Tuning a nanobody against a DUF86 protein

A glutamate stands out on one helix of this site, beside a nonpolar patch of valine, proline and isoleucine, and the starting nanobody surrounds it with aromatic rings and an arginine. The target is a DUF86 domain-containing protein from Planctomycetota. All structures here are modeled, and the effects on binding are estimates that no experiment has tested.

Target: MRRDPDRDDGAYLWDMLRHAEELVRIAGSRTIEDLKSDRIFRLAVERLIEIIGEASRSVGDETRRRHANIQWRAIEAQRHVLAHEYGDIDVHKIWRVVTTHVPELIEQLRPIVPDPPPDPLPEE

Starting nanobody: EVQLQASGGGLVQAGGSLRLSCAASGSGSIIFSMAWYRQSPGKERELVAKSRFGRIEYADSVKGRFTISNDAAKNTVDLQMNSLKPEDTAVYYCNARYYRATPDRLERLEVWGQGTQVTVSS

This is the structural model for those sequences.
């Protein structure tokens, strides 16, 4: 059966955006110390990173080339921080994902996902 | 809600240095951009330096003379201004863009600090 790349990839992009927004929302007033001390928060963060990465892997090559400003390889690699480099150092890497890389991804995804963004900011 | 507290500014002779500082306060927010803008009399406000997603950008007129530093843990952005020229005379403004969590969504917001005067005498 032929794949419909525009329909299928749109759903994956939408999944990426929704879970990225949820990750930033739950981290709102939290700190890096919460990643160390709150196991439920840490597990939620880790799972959301995995979901975003899995959806990213499902996005087709043509869509990736069309939106090359998105760091597709880095997004996929972020889940490996969860699996392979755990100790005190990986908390800082996870926190950078949450506070820098995921917000950047949100700004990159908003203009290309079907739903309009909430209240716009001026273009930069 | 994020609030910005800017400090620094003042009178300095050409060739001198000055450091501006901006601190952001507020809970429930993730700041993703902090920047300095300036406005000279009769001109529009222009970008001086910006730190957005950890990437730094400078206006051409200040490259090599000004350095922005961002401390994400403290939510501060400083502007070190060296080799100042009379043309750098302006009101300097700190700016932040941030996300605020609500139960239903993530809001994108922008806030400006109070201006601080920088005057460079010849």

Numbering runs sequentially along each chain, with no antibody scheme. The glutamate is target Glu107, met by the binder's Phe32 in CDR1, Phe53 in CDR2, and Tyr99 and Arg108 in CDR3. Mutations are always in the binder, and each candidate is made from and compared with the baseline, the best design so far.

For R55S, the predicted result is a loss of binding relative to the baseline. Arg55 in CDR2 forms a salt bridge with target Glu104, whereas the short, neutral serine finds no lasting partner. Binder Ile30 also loses target Ala27 and Gly28, so the charge pair may help seat the neighboring loop. Arg55 stays.

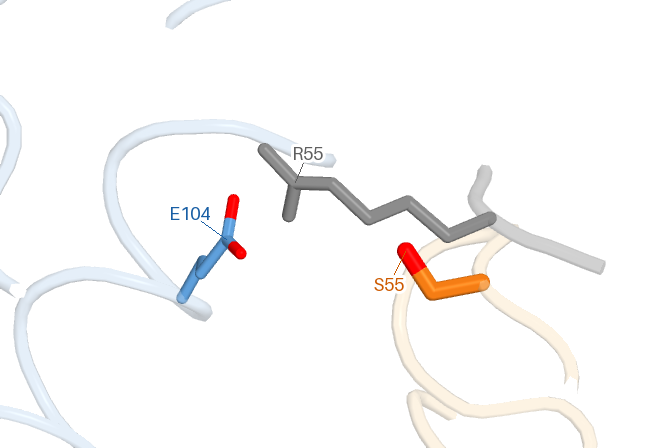
R55S beside target Glu104, with the old side chain in gray, the new one in orange and the target in blue. Here and below, any dashes link polar atoms that lie close in one sampled model; only those that persist from model to model count as bonds in the text.

Taken on its own, F32I appears roughly neutral for predicted binding. Isoleucine rests against target Glu107 as phenylalanine does, while binder Ile30 trades target Ala27 for Pro103. An aliphatic side chain can apparently stand in for the ring, but with no gain the baseline keeps Phe32.

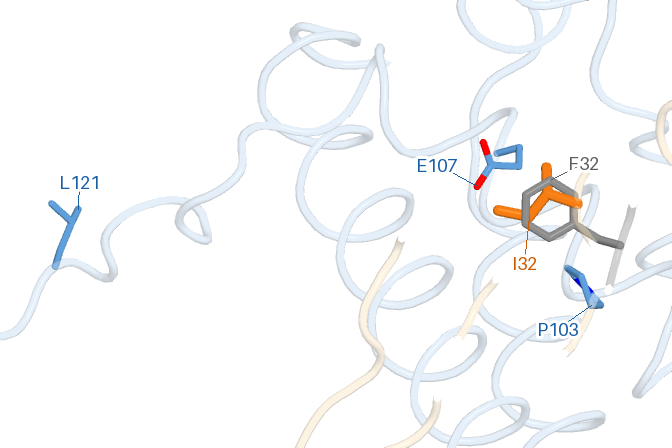
F32I with target Pro103, Glu107 and Leu121.

With R52S and R108I, predicted binding is greatly diminished. In the baseline, Arg52 of CDR2 pairs with target Glu124, and binder Arg108 pairs with target Glu107 while lying against Leu121 and the like-charged Arg110. The candidate cannot be placed reliably on the target and is dropped. Removing the salt bridges plausibly outweighs any relief of repulsion, though the two mutations cannot be separated.

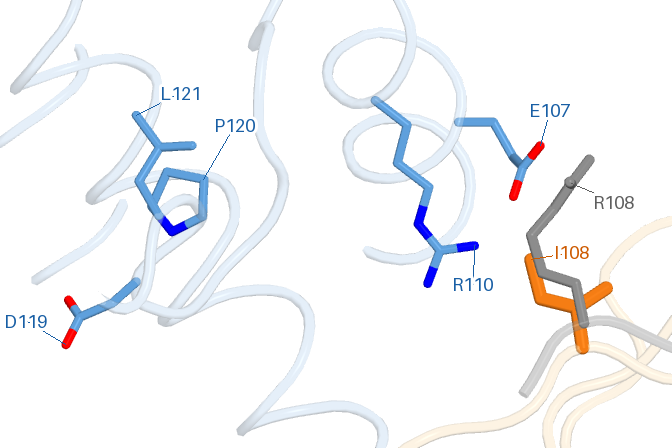
R108I with target Glu107, Arg110 and Leu121.

The binder with G54T and L109F is a far weaker predicted hit than the baseline, and is set aside. Gly54 in CDR2 has no persistent target contact, and Leu109 in CDR3 only grazes target Leu121, yet the mutant has no dependable binding mode. The contacts do not explain this.

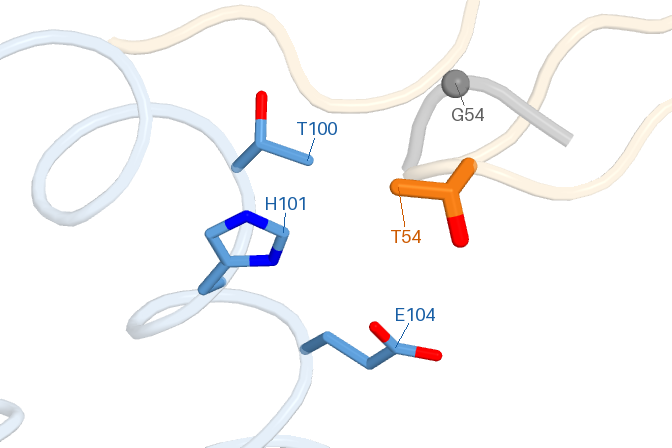
G54T near target Thr100, His101 and Glu104.

For G28N with R97Y, the computed result is a gain over the baseline. In CDR1, the glycine only brushes target Gly28 and Ser29, while asparagine reaches far enough to lie against that serine. In CDR3, Tyr97 gives up the arginine's contact with target Leu121 and its salt bridge to Glu124. Elsewhere, binder Phe32 reaches target Pro103, binder Tyr99 hydrogen-bonds to that proline's backbone, and the backbone of binder Leu106 bonds to target Arg110. A closer fit on the helices may repay the lost bridge, but neither mutation can take sole credit. Both enter the baseline.

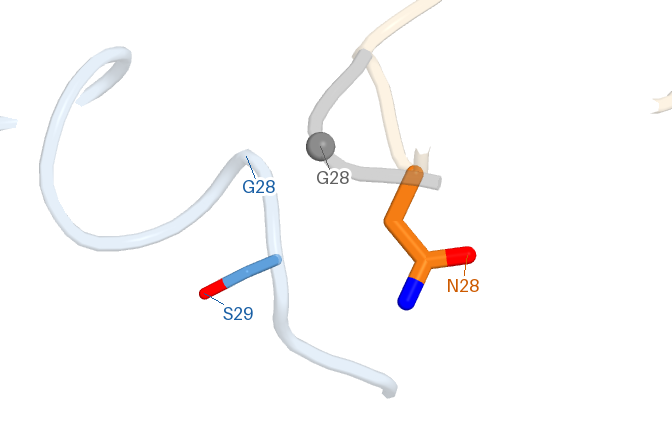
G28N beside target Gly28 and Ser29.

Taken together, F53H and E107D appear to disfavor binding strongly in the model. Binder Phe53 lies across target Pro103, Glu104 and Glu107, whereas the binder's own Glu107, in CDR3, just skims target Arg110. No convincing complex emerges, and neither mutation is kept. A smaller, more polar ring may cover the proline poorly, although the aspartate could contribute too.

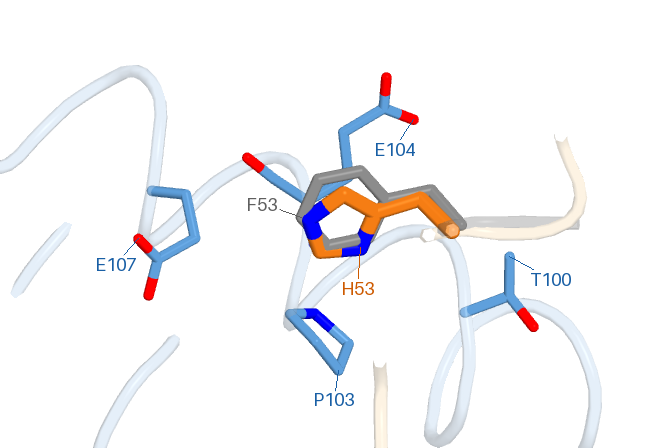
F53H with target Thr100, Pro103, Glu104 and Glu107.

In the I30L and F53P mutant, expected binding is sharply reduced. Binder Ile30 normally fits against target Val24, Ala27 and Gly28, and binder Phe53 covers the helix around target Pro103. Leucine moves the branch point, while proline removes the aromatic face and constrains the backbone. Either could explain why the candidate's placement is uncertain, and the baseline stands.

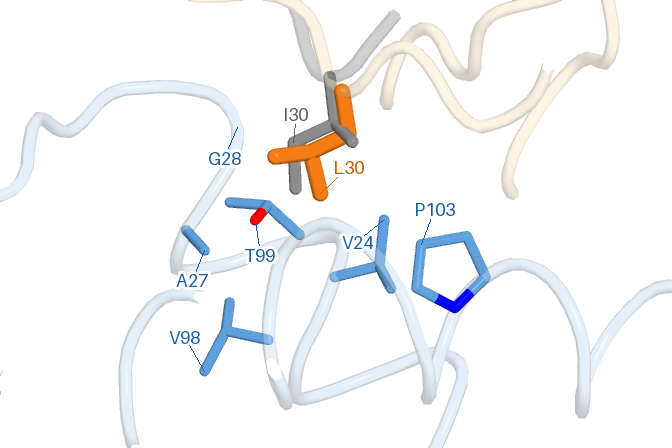
I30L among target Val24, Ala27, Gly28 and Pro103.

The binder carrying Y99R and R108Q is predicted to be a much weaker hit. Binder Tyr99 spans target Val24, Pro103 and Ile106, hydrogen-bonding to the proline's backbone and to target Glu107, which binder Arg108 also holds by a salt bridge. The mutations would put a charge on the nonpolar patch and take one from the glutamate's existing partner. That may be why no reliable arrangement is found, and both are discarded.

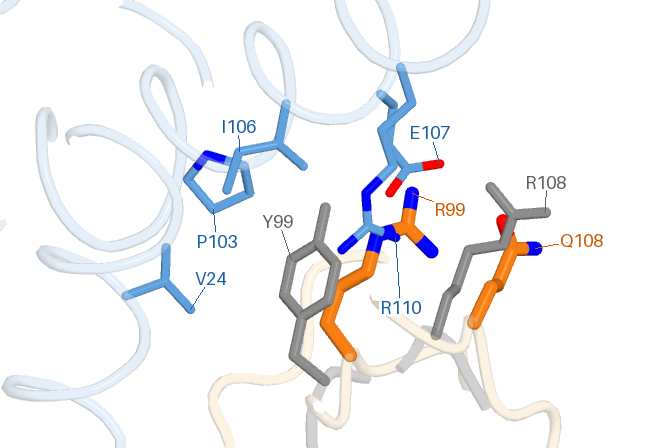
Y99R and R108Q laid onto the earlier design's pose, with target Val24, Pro103, Ile106, Glu107 and Arg110.

For G54V, the modeled result is a large loss relative to the baseline. Binder Gly54 makes only glancing contact with target Thr100, yet valine alone leaves the complex poorly defined. The CDR2 turn probably needs glycine's backbone freedom or has no room for a branched side chain, which would also fit the earlier threonine candidate. Glycine stays.

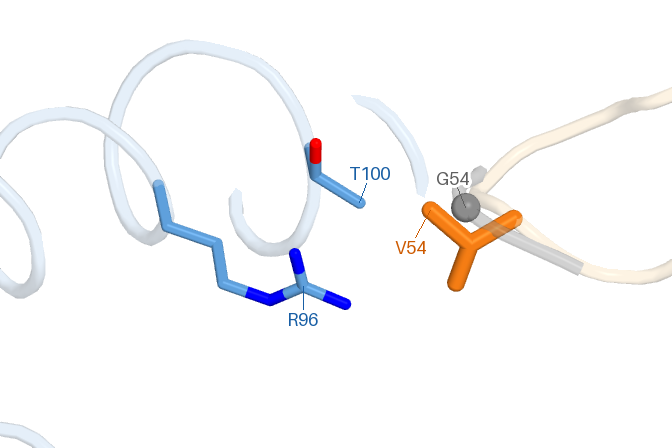
G54V near target Arg96 and Thr100.

As a pair, S29P and R55Y appear to disfavor predicted binding heavily. Binder Ser29 in CDR1 shares a main-chain hydrogen bond with target Gly28. Proline, which is rigid and lacks an amide hydrogen, holds no contact there, and binder Ile30 loses that glycine too. Tyr55 merely grazes target Glu104, where arginine makes a salt bridge. Anchors on both loops seem to loosen at once, and the pair is dropped.

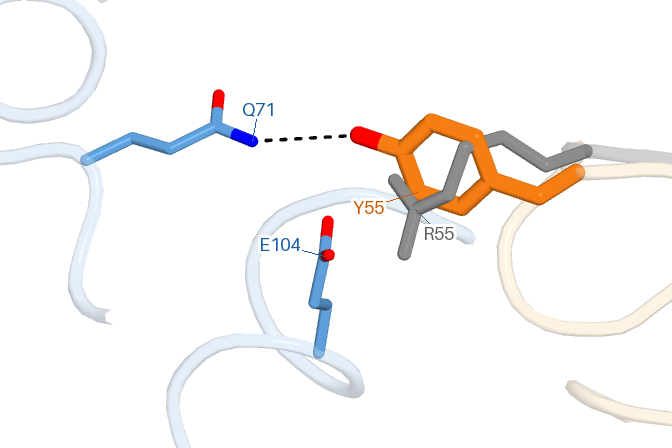
R55Y with target Gln71 and Glu104.

With F32S, computed binding is diminished. The ring's packing against target Pro103 and Glu107 gives way to a hydrogen bond with that glutamate. Binder Arg52 gains a salt bridge to it as well, and binder Phe53 reaches target Thr100, but binder Ile30 leaves target Val24, Ala27 and Gly28 for Pro103. Since isoleucine is tolerated at position 32, nonpolar bulk there probably supports CDR1 in a way the new polar contacts cannot replace. Phe32 remains.

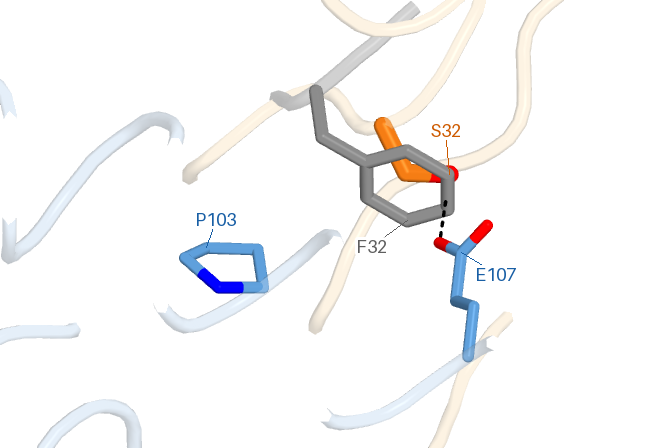
F32S with target Pro103 and Glu107.

The binder with A101T is a stronger predicted hit than the baseline. Ala101 in CDR3 touches only target Arg25, while threonine extends to Val24 and Gly28 on the same helix. Backbone hydrogen bonds appear from binder Asn28 to target Gly28 and from binder Pro103 to target Arg25. In exchange, binder Phe32 leaves target Glu107, and binder Tyr99 and Leu106 lose their bonds to target Pro103 and Arg110, respectively. The slightly larger side chain seems to fill space that alanine leaves open, and it is carried forward.

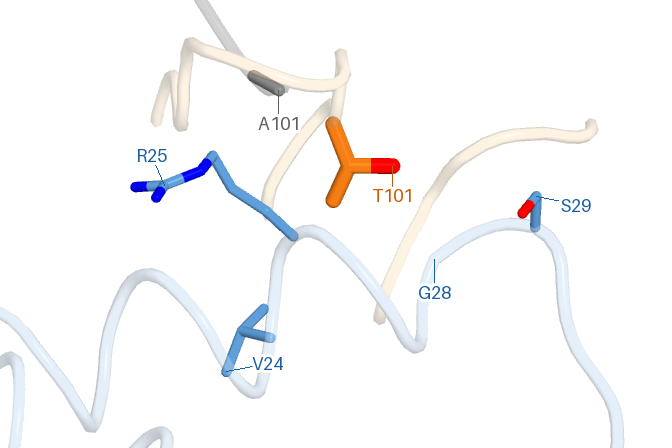
A101T with target Val24, Arg25, Gly28 and Ser29.

For Y97L with L106M, the prediction is a gain over the baseline. Neither tyrosine nor leucine at binder position 97 holds a target contact. Met106 in CDR3 keeps leucine's contacts with target Glu21, Val24 and Arg25 and adds target Ile106, while binder Phe32 regains target Glu107. The longer, flexible methionine plausibly spans the two helices better, although an indirect effect of Leu97 cannot be excluded. Both join the baseline.

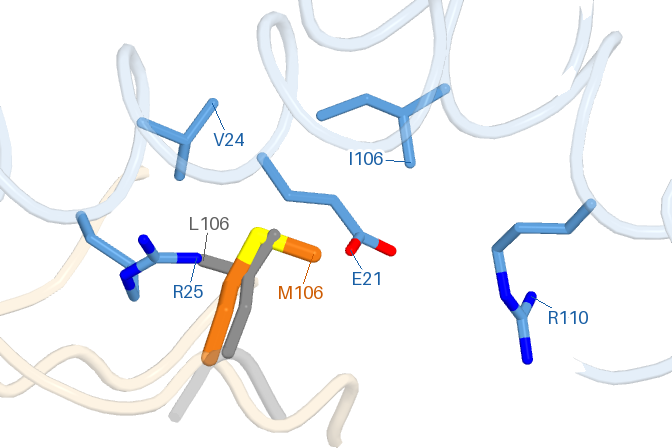
L106M with target Glu21, Val24, Arg25, Ile106 and Arg110.

Taken together, I30L and D104L appear to weaken modeled binding severely. Binder Leu30 sits on target Pro103 instead of Val24, Ala27 and Gly28, while position 104 in CDR3 only skims target Arg25 before and after. Binder Ser29 and Thr101 lose their hold on target Gly28, and binder Phe32 comes off target Pro103. The contacts point to position 30, but I30L is never tested alone, and losing an aspartate near an arginine may matter too. Neither mutation is retained.

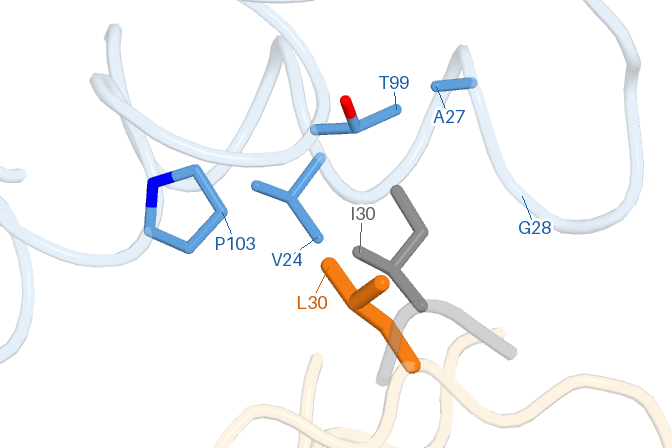
I30L with target Val24, Ala27, Gly28, Thr99 and Pro103.

In the I30R and G54L mutant, predicted binding is greatly diminished. Arginine would bring a long, charged chain to the small nonpolar surface of target Val24, Ala27 and Gly28, and leucine adds bulk where binder Gly54 just reaches target Thr100. No trustworthy placement results, and the baseline is unchanged. Given G54V, losing the glycine might be enough by itself.

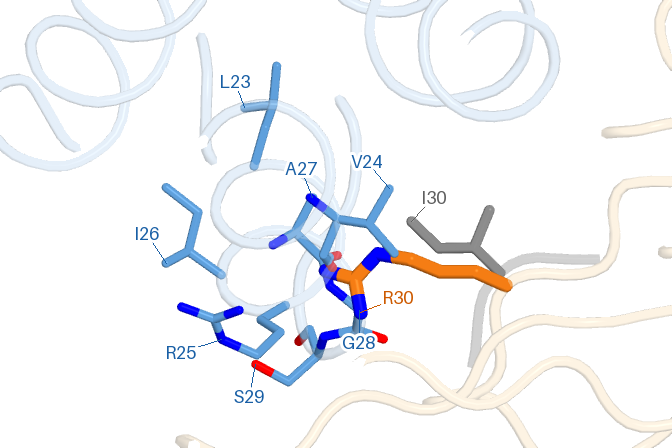
I30R laid onto the earlier design's pose, with target residues Leu23 through Ser29.

The best design overall carries G28N, R97L, A101T and L106M relative to the start. It is predicted to bind far better than the starting nanobody, and its interface is modeled with confidence.

Final nanobody: EVQLQASGGGLVQAGGSLRLSCAASGSNSIIFSMAWYRQSPGKERELVAKSRFGRIEYADSVKGRFTISNDAAKNTVDLQMNSLKPEDTAVYYCNALYYRTTPDRMERLEVWGQGTQVTVSS

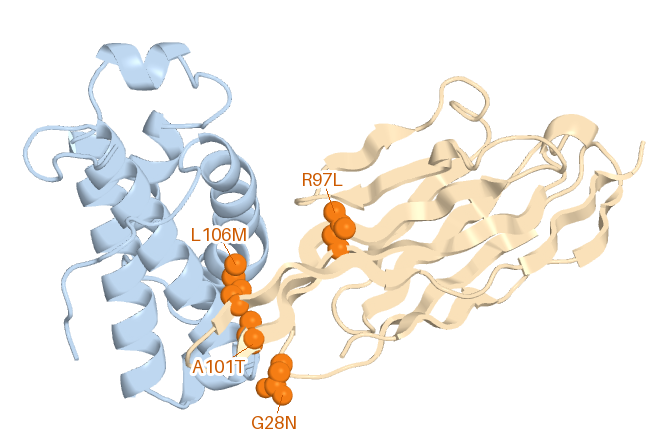
The whole final complex, with the target in pale blue, the binder in pale orange and the side chains that differ from the start as orange spheres.

The predictions favor a binder that covers target Val24, Pro103 and Ile106 with nonpolar side chains and meets target Glu104 and Glu107 with arginines, here at binder positions 55 and 108. On the binder, that means aromatic rings at 53 and 99, isoleucine at 30 and hydrophobic bulk at 32. They also favor threonine at 101 against the helix bearing target Arg25 and, less certainly, methionine at 106 and asparagine at 28, while position 97 can do without its salt bridge. They argue against replacing Gly54 with a bulky or branched residue, and against serine at 32 or 55. On the evidence of paired mutations only, they also discourage proline at 29, reshaping Ile30, removing the charge at 108, and putting more polar or charged residues in place of Phe53 and Tyr99.